# Nanobody variants against ketosteroid isomerase

The target is bacterial ketosteroid isomerase: MVIEPLIQQAYDAFNKRDIDAALLLMTPNVDWPNGWEGGYVHGQDEVRAYWTRQWNEIDPLVDPLSIIQQPDGRIKVLVHQTVKDKQGKLLSDGHAYHIYTIENGLIKTMEIEKGDEQ

The starting nanobody, numbered sequentially along its chain: EVQLVESGGGLVQPGGSLTLSCAASGFTVSKYTMAWYRQAPGKKRELVAGIARNGSTEYMDSVKGRFTISRDNAKNSVYLQMNSLRAEDTAVYYCARGVLNFLWFEGDFDSWGQGTLVTVSS

This is the structural model for those sequences.
Amino acid sequence: MVIEPLIQQAYDAFNKRDIDAALLLMTPNVDWPNGWEGGYVHGQDEVRAYWTRQWNEIDPLVDPLSIIQQPDGRIKVLVHQTVKDKQGKLLSDGHAYHIYTIENGLIKTMEIEKGDEQ
Amino acid sequence: EVQLVESGGGLVQPGGSLTLSCAASGFTVSKYTMAWYRQAPGKKRELVAGIARNGSTEYMDSVKGRFTISRDNAKNSVYLQMNSLRAEDTAVYYCARGVLNFLWFEGDFDSWGQGTLVTVSS
């Protein structure tokens, strides 16, 4: 199975706020960063709860610009992220790397690589 | 009006300690991501430590084990405890407020203090 469609579909689902579609692409015990509140969430129920809280407060859009499989099997994604509040005010506009691990064709973990001095 | 006022900087010998304070007004620190950045002469501003809304912390590699970020919600303040100071820690230290914490980009921080100078020299 090709990894690029899996990753692209995950961002498409997130940007459409389609939680069910996004979770279908993840393992049951997924490990996902909680970038709005801090730390990590574990498992699909926690991801659903977290994204529900996040989307009540802010309106993020995350656009993958490149998707590259690393030699060690991890997937490194350059993203452009914009975040607006619920009234449309721009709160954040920047780039980051999202690092994924895949298990049995599904997303197992995601980590955000901190920006170097940009 | 949002304000961040740093204090506690100064001259200290290598191996010494300092505590930096950031007094916040115009907002509640626990509702935001708070961070300390530093800028040495001729260098880019860099993240030193951050504390998220839920209290989780993040540190740059070179300060892990030596620096501790904390906040006191009752005093609406953020602190940076700096131990085992080294010459390369010499910089102006800035307190910053942000909305998000998973990118840790400088551009995600919308309010900054004026800075407090830390000089580590014999």

Every structure and binding outcome here comes from computation, and none has been measured.

1. One would expect the F102S candidate to bind more weakly than the starting design, which serves as the current lead. The edit replaces a large aromatic ring in the binder's CDR3 loop with a small polar side chain. Lost hydrophobic surface is a plausible cause, but neither design can be placed reliably on the target.

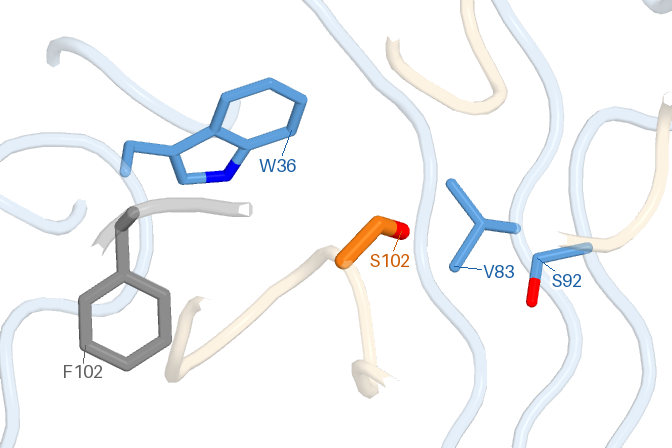
F102S near target Trp36, Val83 and Ser92, with the designs superimposed, the old side chain gray, the new one orange and target residues blue. In every panel, a dashed line is a polar contact in that particular model; some don't hold up in repeat predictions, and the text doesn't count them.

2. Relative to the current lead, R53S is predicted to bind worse. Serine gives up both the reach and the positive charge of the binder's CDR2 arginine. Both poses are uncertain, so the loss cannot be tied to a particular contact.

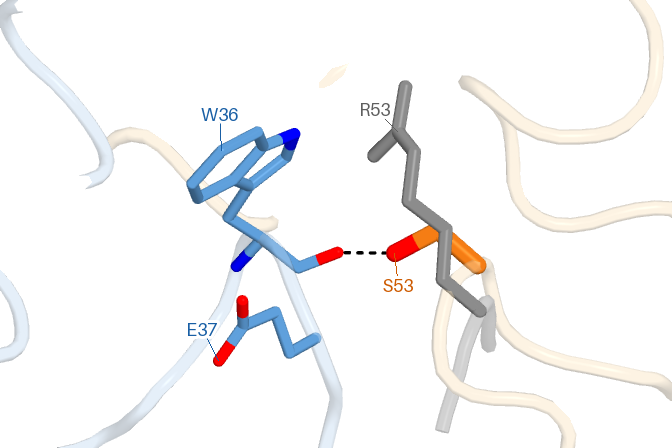
R53S beside target Trp36 and Glu37.

3. The predicted affinity with G98A trails that of the current lead. Alanine adds a methyl group at the base of CDR3 and may restrict a backbone shape that glycine allows. There are no dependable contacts to check this against.

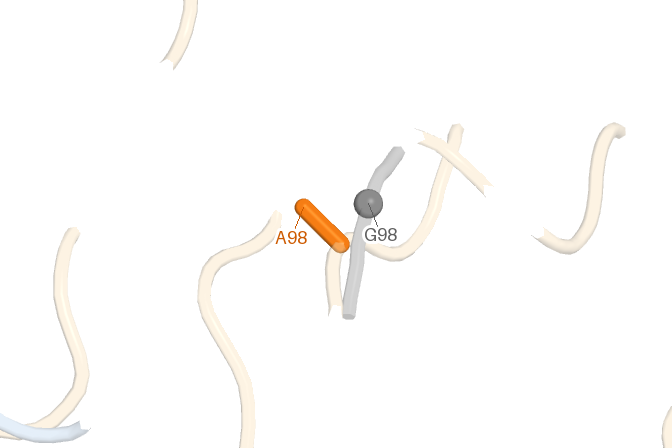
The G98A site, with no target residue close enough to draw.

4. Next comes N54Y, a candidate predicted to bind more weakly than the current lead. A compact amide in CDR2 becomes a bulky phenol, which may be hard to accommodate, though neither model settles on a binding position.

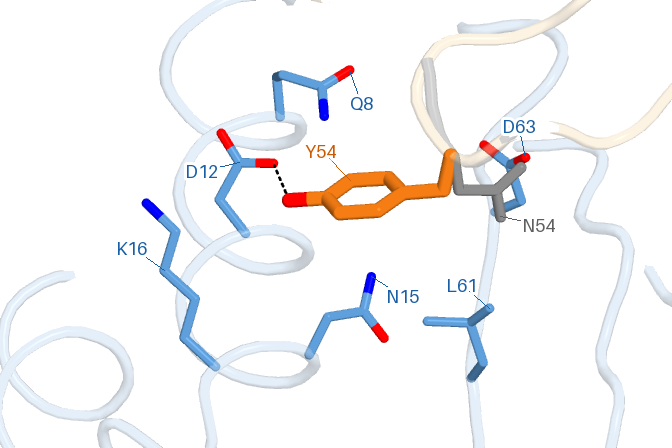
N54Y with the designs superimposed, near target residues including Asp12, Asn15, Lys16 and Leu61.

5. One would expect A52N to hold the target less tightly than the current lead does. This CDR2 edit makes a small side chain larger and more polar. With both placements unresolved, the contacts offer no explanation.

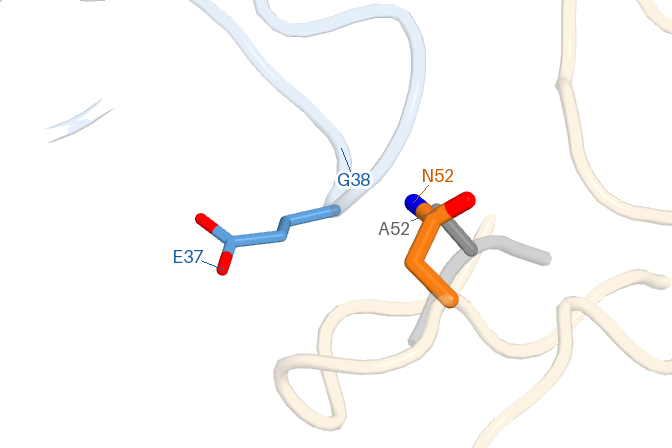
A52N next to target Glu37 and Gly38.

6. Compared with the current lead, L103S is expected to bind worse. Neither pose is trustworthy, but the result suggests that this CDR3 position benefits from more hydrophobic bulk than serine supplies.

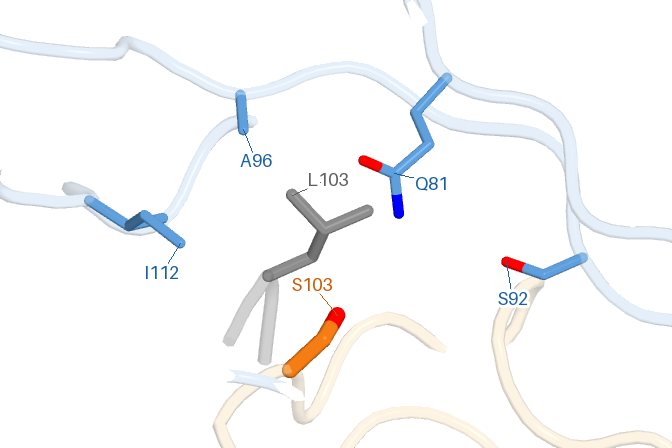
L103S among target Gln81, Ser92, Ala96 and Ile112.

7. The computed affinity of N101D falls below that of the current lead. Aspartate is close to asparagine in size and shape, so the added negative charge in CDR3 is the natural suspect. The models are too uncertain to show what it meets.

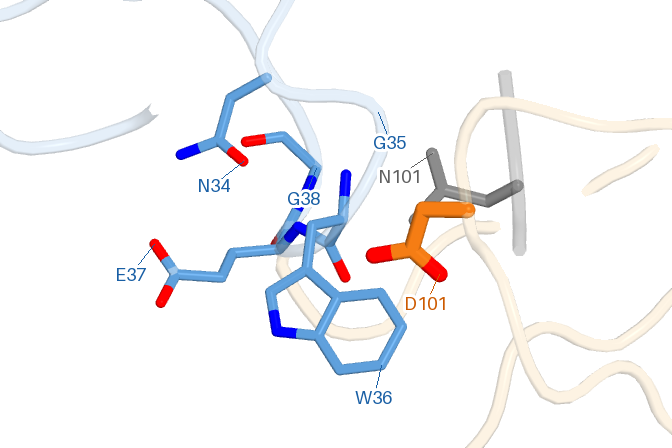
N101D alongside target residues Asn34 through Gly38.

8. With L103F, the binder is predicted to bind about as strongly as the current lead. An aromatic ring in place of leucine brings no evident advantage, and the pose remains unsettled. The starting design stays in the lead.

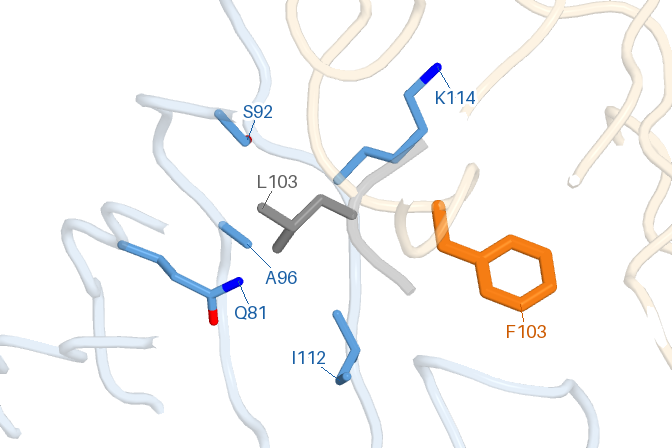
L103F near target Gln81, Ser92, Ala96, Ile112 and Lys114.

9. One would expect weaker binding from N54R than from the current lead. Arginine and tyrosine differ chemically, yet both are larger than asparagine and both fare worse here. That hints at limited room, although there is no reliable pose to confirm it.

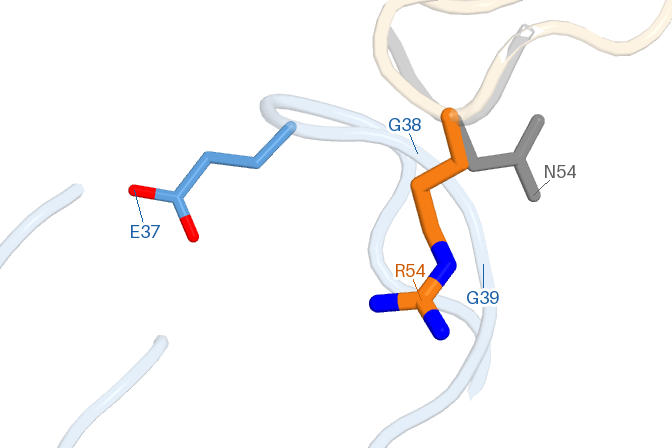
N54R with the designs superimposed, beside target Glu37, Gly38 and Gly39.

10. Relative to the current lead, N101A is predicted to bind better, and it becomes the new lead. The previously uncertain pose is now well defined, with binder Ala101 making a backbone-to-backbone hydrogen bond to Gly35 in a target loop. Such a bond needs the two main chains close together. A small methyl group may allow that approach more easily than asparagine or aspartate, whose polar ends are costly to remove from water.

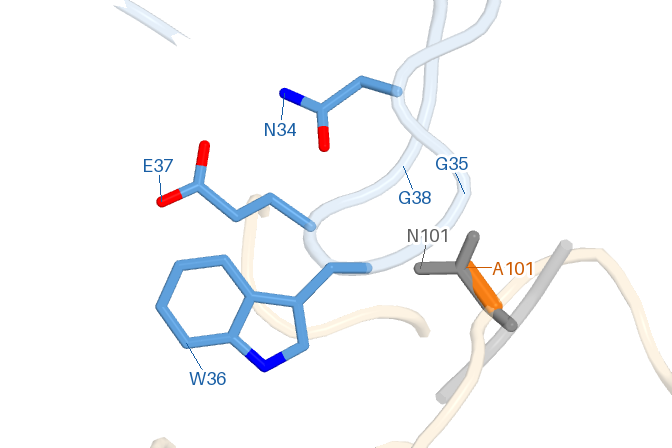
N101A beside target Gly35 and its neighbours Asn34, Trp36, Glu37 and Gly38.

11. The predicted affinity with R53I falls far below that of the current lead, which now carries N101A. Binder Arg53 lies against target Trp36 and Glu37 and forms a salt bridge with target Glu57. With isoleucine, the complex loses its defined pose. Like serine earlier, isoleucine is shorter and uncharged, suggesting that this acidic patch favors a long, positive side chain.

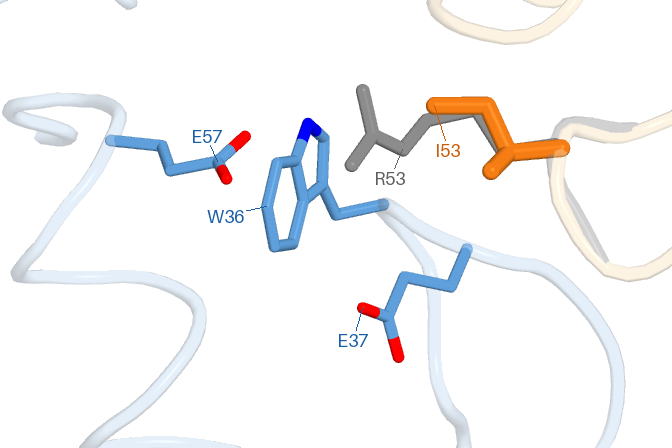
R53I with the designs superimposed, near target Trp36, Glu37 and Glu57.

12. The next candidate, L100P, is modelled as binding far more weakly than the current lead. Binder Leu100 makes a hydrophobic contact with target Val83, whereas the proline variant cannot be placed with confidence. Proline restricts the backbone and removes its amide hydrogen, so it may also disturb the neighbouring bond from binder Ala101 to target Gly35.

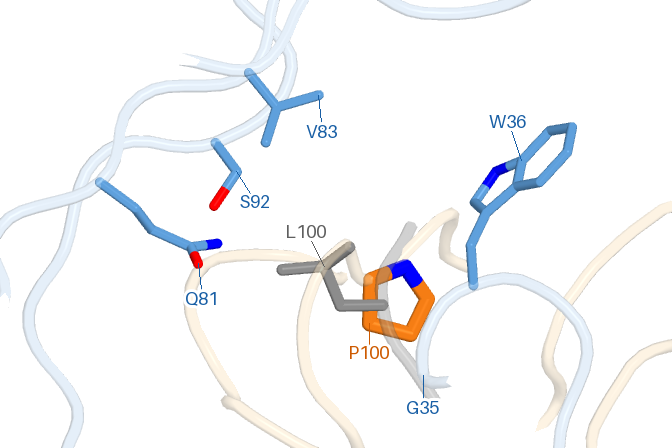
L100P among target Gly35, Trp36, Gln81, Val83 and Ser92.

13. One would expect L103Y to bind far more tightly than the current lead, and the edit is carried forward. Binder Leu103 touches target Ile112. Tyrosine keeps that contact, reaches Gln81 and Ala96 on the target's strands, and hydrogen bonds to target His98. Elsewhere in CDR3, Phe105 now meets target Gly94, Gly107 gains a backbone hydrogen bond with target Asp93, and Asp110 rests against target Leu91. Phenylalanine brought no gain at position 103, which points to the hydroxyl as the useful feature. That comparison is imperfect, because L103F was made without N101A.

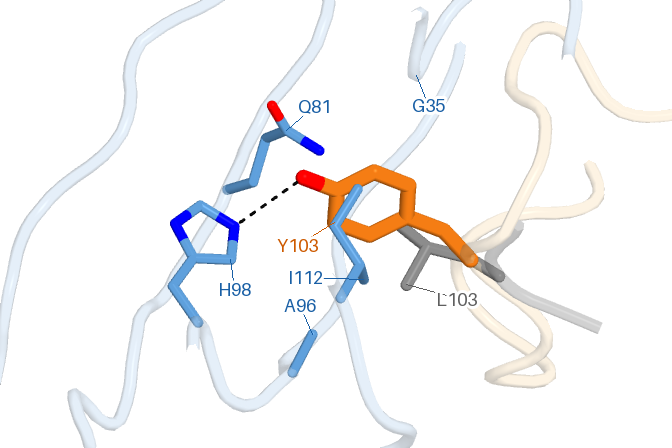
L103Y with target Gly35, Gln81, Ala96, His98 and Ile112.

14. Against the current lead, now N101A+L103Y, a second try of N54Y is predicted to bind far worse. Binder Asn54 nestles against target Glu37 and Gly38, pairing backbone to backbone with the first and hydrogen bonding to the main chain of the second. The tyrosine variant has no dependable pose. This close fit seems to need a compact polar residue, consistent with the earlier tyrosine and arginine results.

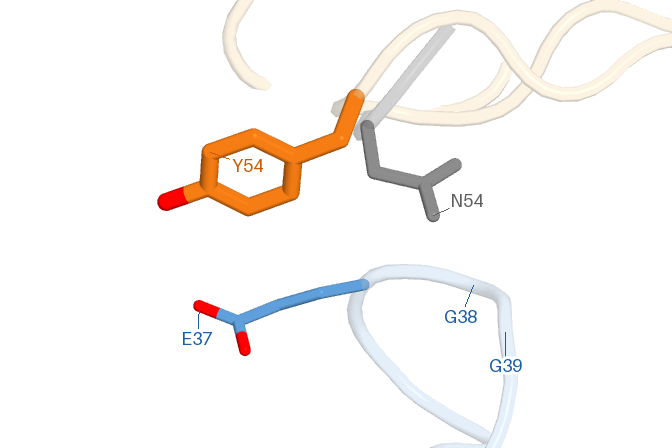
N54Y with the designs superimposed, next to target Glu37, Gly38 and Gly39.

15. The expected affinity of F105L trails that of the current lead. Binder Phe105 contacts target Gly94 and the target's last two residues, Glu117 and Gln118, while leucine meets Gly115 instead. The bond from binder Gly107 to target Asp93 disappears, as does the contact between binder Asp110 and target Leu91. Binder Asn54 gains a hydrogen bond to the backbone of target Glu37, apparently too little to offset a less well seated CDR3.

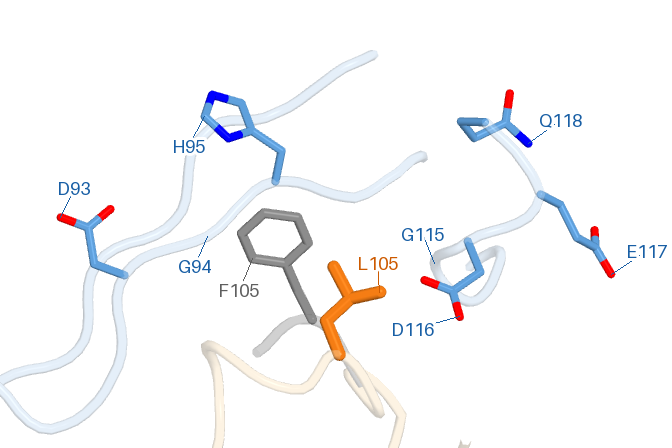
F105L near target Asp93 through His95 and Gly115 through Gln118.

16. Next is G107F, which is predicted to bind more weakly than the current lead. Binder Gly107 shares a main-chain hydrogen bond with target Asp93. Phenylalanine loses it and only grazes target Ser92, Asp93 and Gln118. Glycine's small size or flexibility probably lets the loop approach this strand, and the ring offers little packing in exchange.

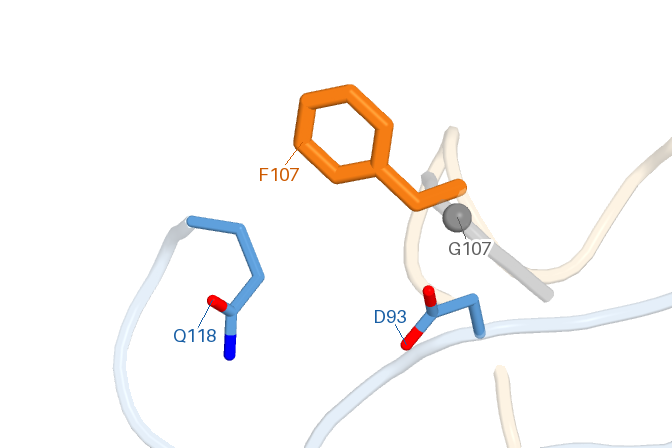
G107F beside target Asp93 and Gln118.

17. One would expect W104D to bind less tightly than the current lead. Both side chains contact target Lys114, and aspartate adds a hydrogen bond to the backbone of target Gly115. However, binder Tyr103 loses its packing against target Ala96 and Ile112, and binder Phe105 loses target Glu117. The tryptophan may matter mainly for positioning its neighbours, a role that an extra hydrogen bond would not replace.

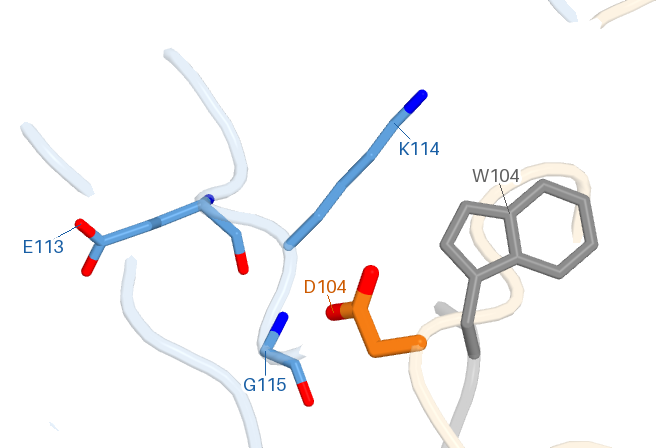
W104D near target Glu113, Lys114 and Gly115.

18. Relative to the current lead, F105E is predicted to bind far better, and it takes over as lead. Glutamate keeps the phenylalanine's contact with target Gly94 but leaves Glu117 and Gln118, lying instead against target His95 and hydrogen bonding to its backbone. A polar anchor on a strand, which leucine did not provide, may be worth more than packing against a potentially mobile chain end. No salt bridge appears, so the role of the charge itself is unclear.

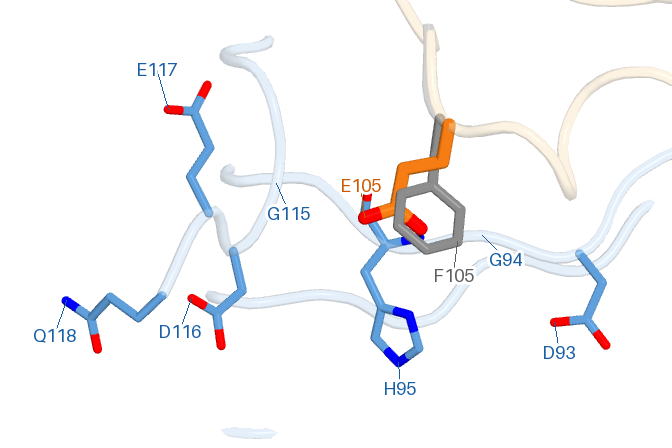
F105E with target Asp93, Gly94, His95 and Gly115 through Gln118.

19. The computed affinity with F102N is lower than that of the current lead. Binder Phe102 spreads across target Pro33, Asn34, Gly35, Gly38, Gly39, Tyr40 and Ile112, and asparagine retains only Ile112. Glycines leave the target's backbone exposed, making a surface that a broad, flat ring can cover. Losing that coverage could explain both this result and the earlier one with serine.

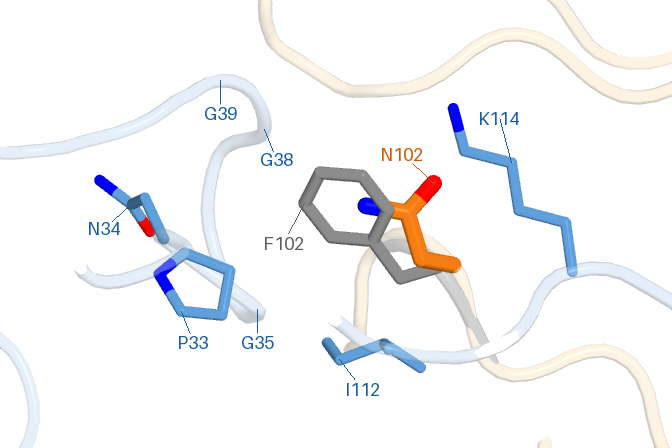
F102N among target Pro33, Asn34, Gly35, Gly38, Gly39, Ile112 and Lys114.

The best candidate overall is N101A+L103Y+F105E, which has a confidently modelled interface and is predicted to bind far better than the starting design.

Its sequence is: EVQLVESGGGLVQPGGSLTLSCAASGFTVSKYTMAWYRQAPGKKRELVAGIARNGSTEYMDSVKGRFTISRDNAKNSVYLQMNSLRAEDTAVYYCARGVLAFYWEEGDFDSWGQGTLVTVSS

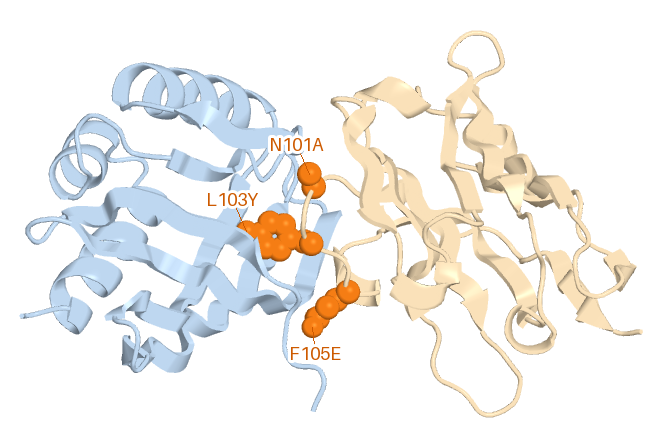
The whole final complex, with the target pale blue, the binder pale orange and the side chains changed by N101A+L103Y+F105E as orange spheres.

For this target, the predictions favor a CDR3 that combines aromatic packing with close approaches to the target's backbone. Binder Phe102 covers the glycine-rich patch between target Pro33 and Tyr40, while binder Tyr103 lies across target Gln81, Ala96 and Ile112 and bonds to His98. Small residues are preferred where the main chains meet: alanine at binder position 101 opposite target Gly35, and glycine at 107 opposite target Asp93. At binder position 105, glutamate bonding to the backbone of target His95 outranks both hydrophobic residues compared.

Around this core, the models place the binder's hydrophobic Val99 and Leu100 against target Val83, its Asp108 at target Ser92 and its Asp110 at target Leu91, though of these only Leu100 was varied. In CDR2 they favor a long, positive Arg53 against target Trp36 and Glu37, and a compact, polar Asn54 along target Glu37 and Gly38.

On the binder, the predictions argue against adding bulk at positions 52, 54, 98 or 107, shortening Arg53, or placing proline at 100 or aspartate at 101. They also disfavor small polar replacements for the large side chains at 102 through 104, even when the replacement gains a hydrogen bond of its own.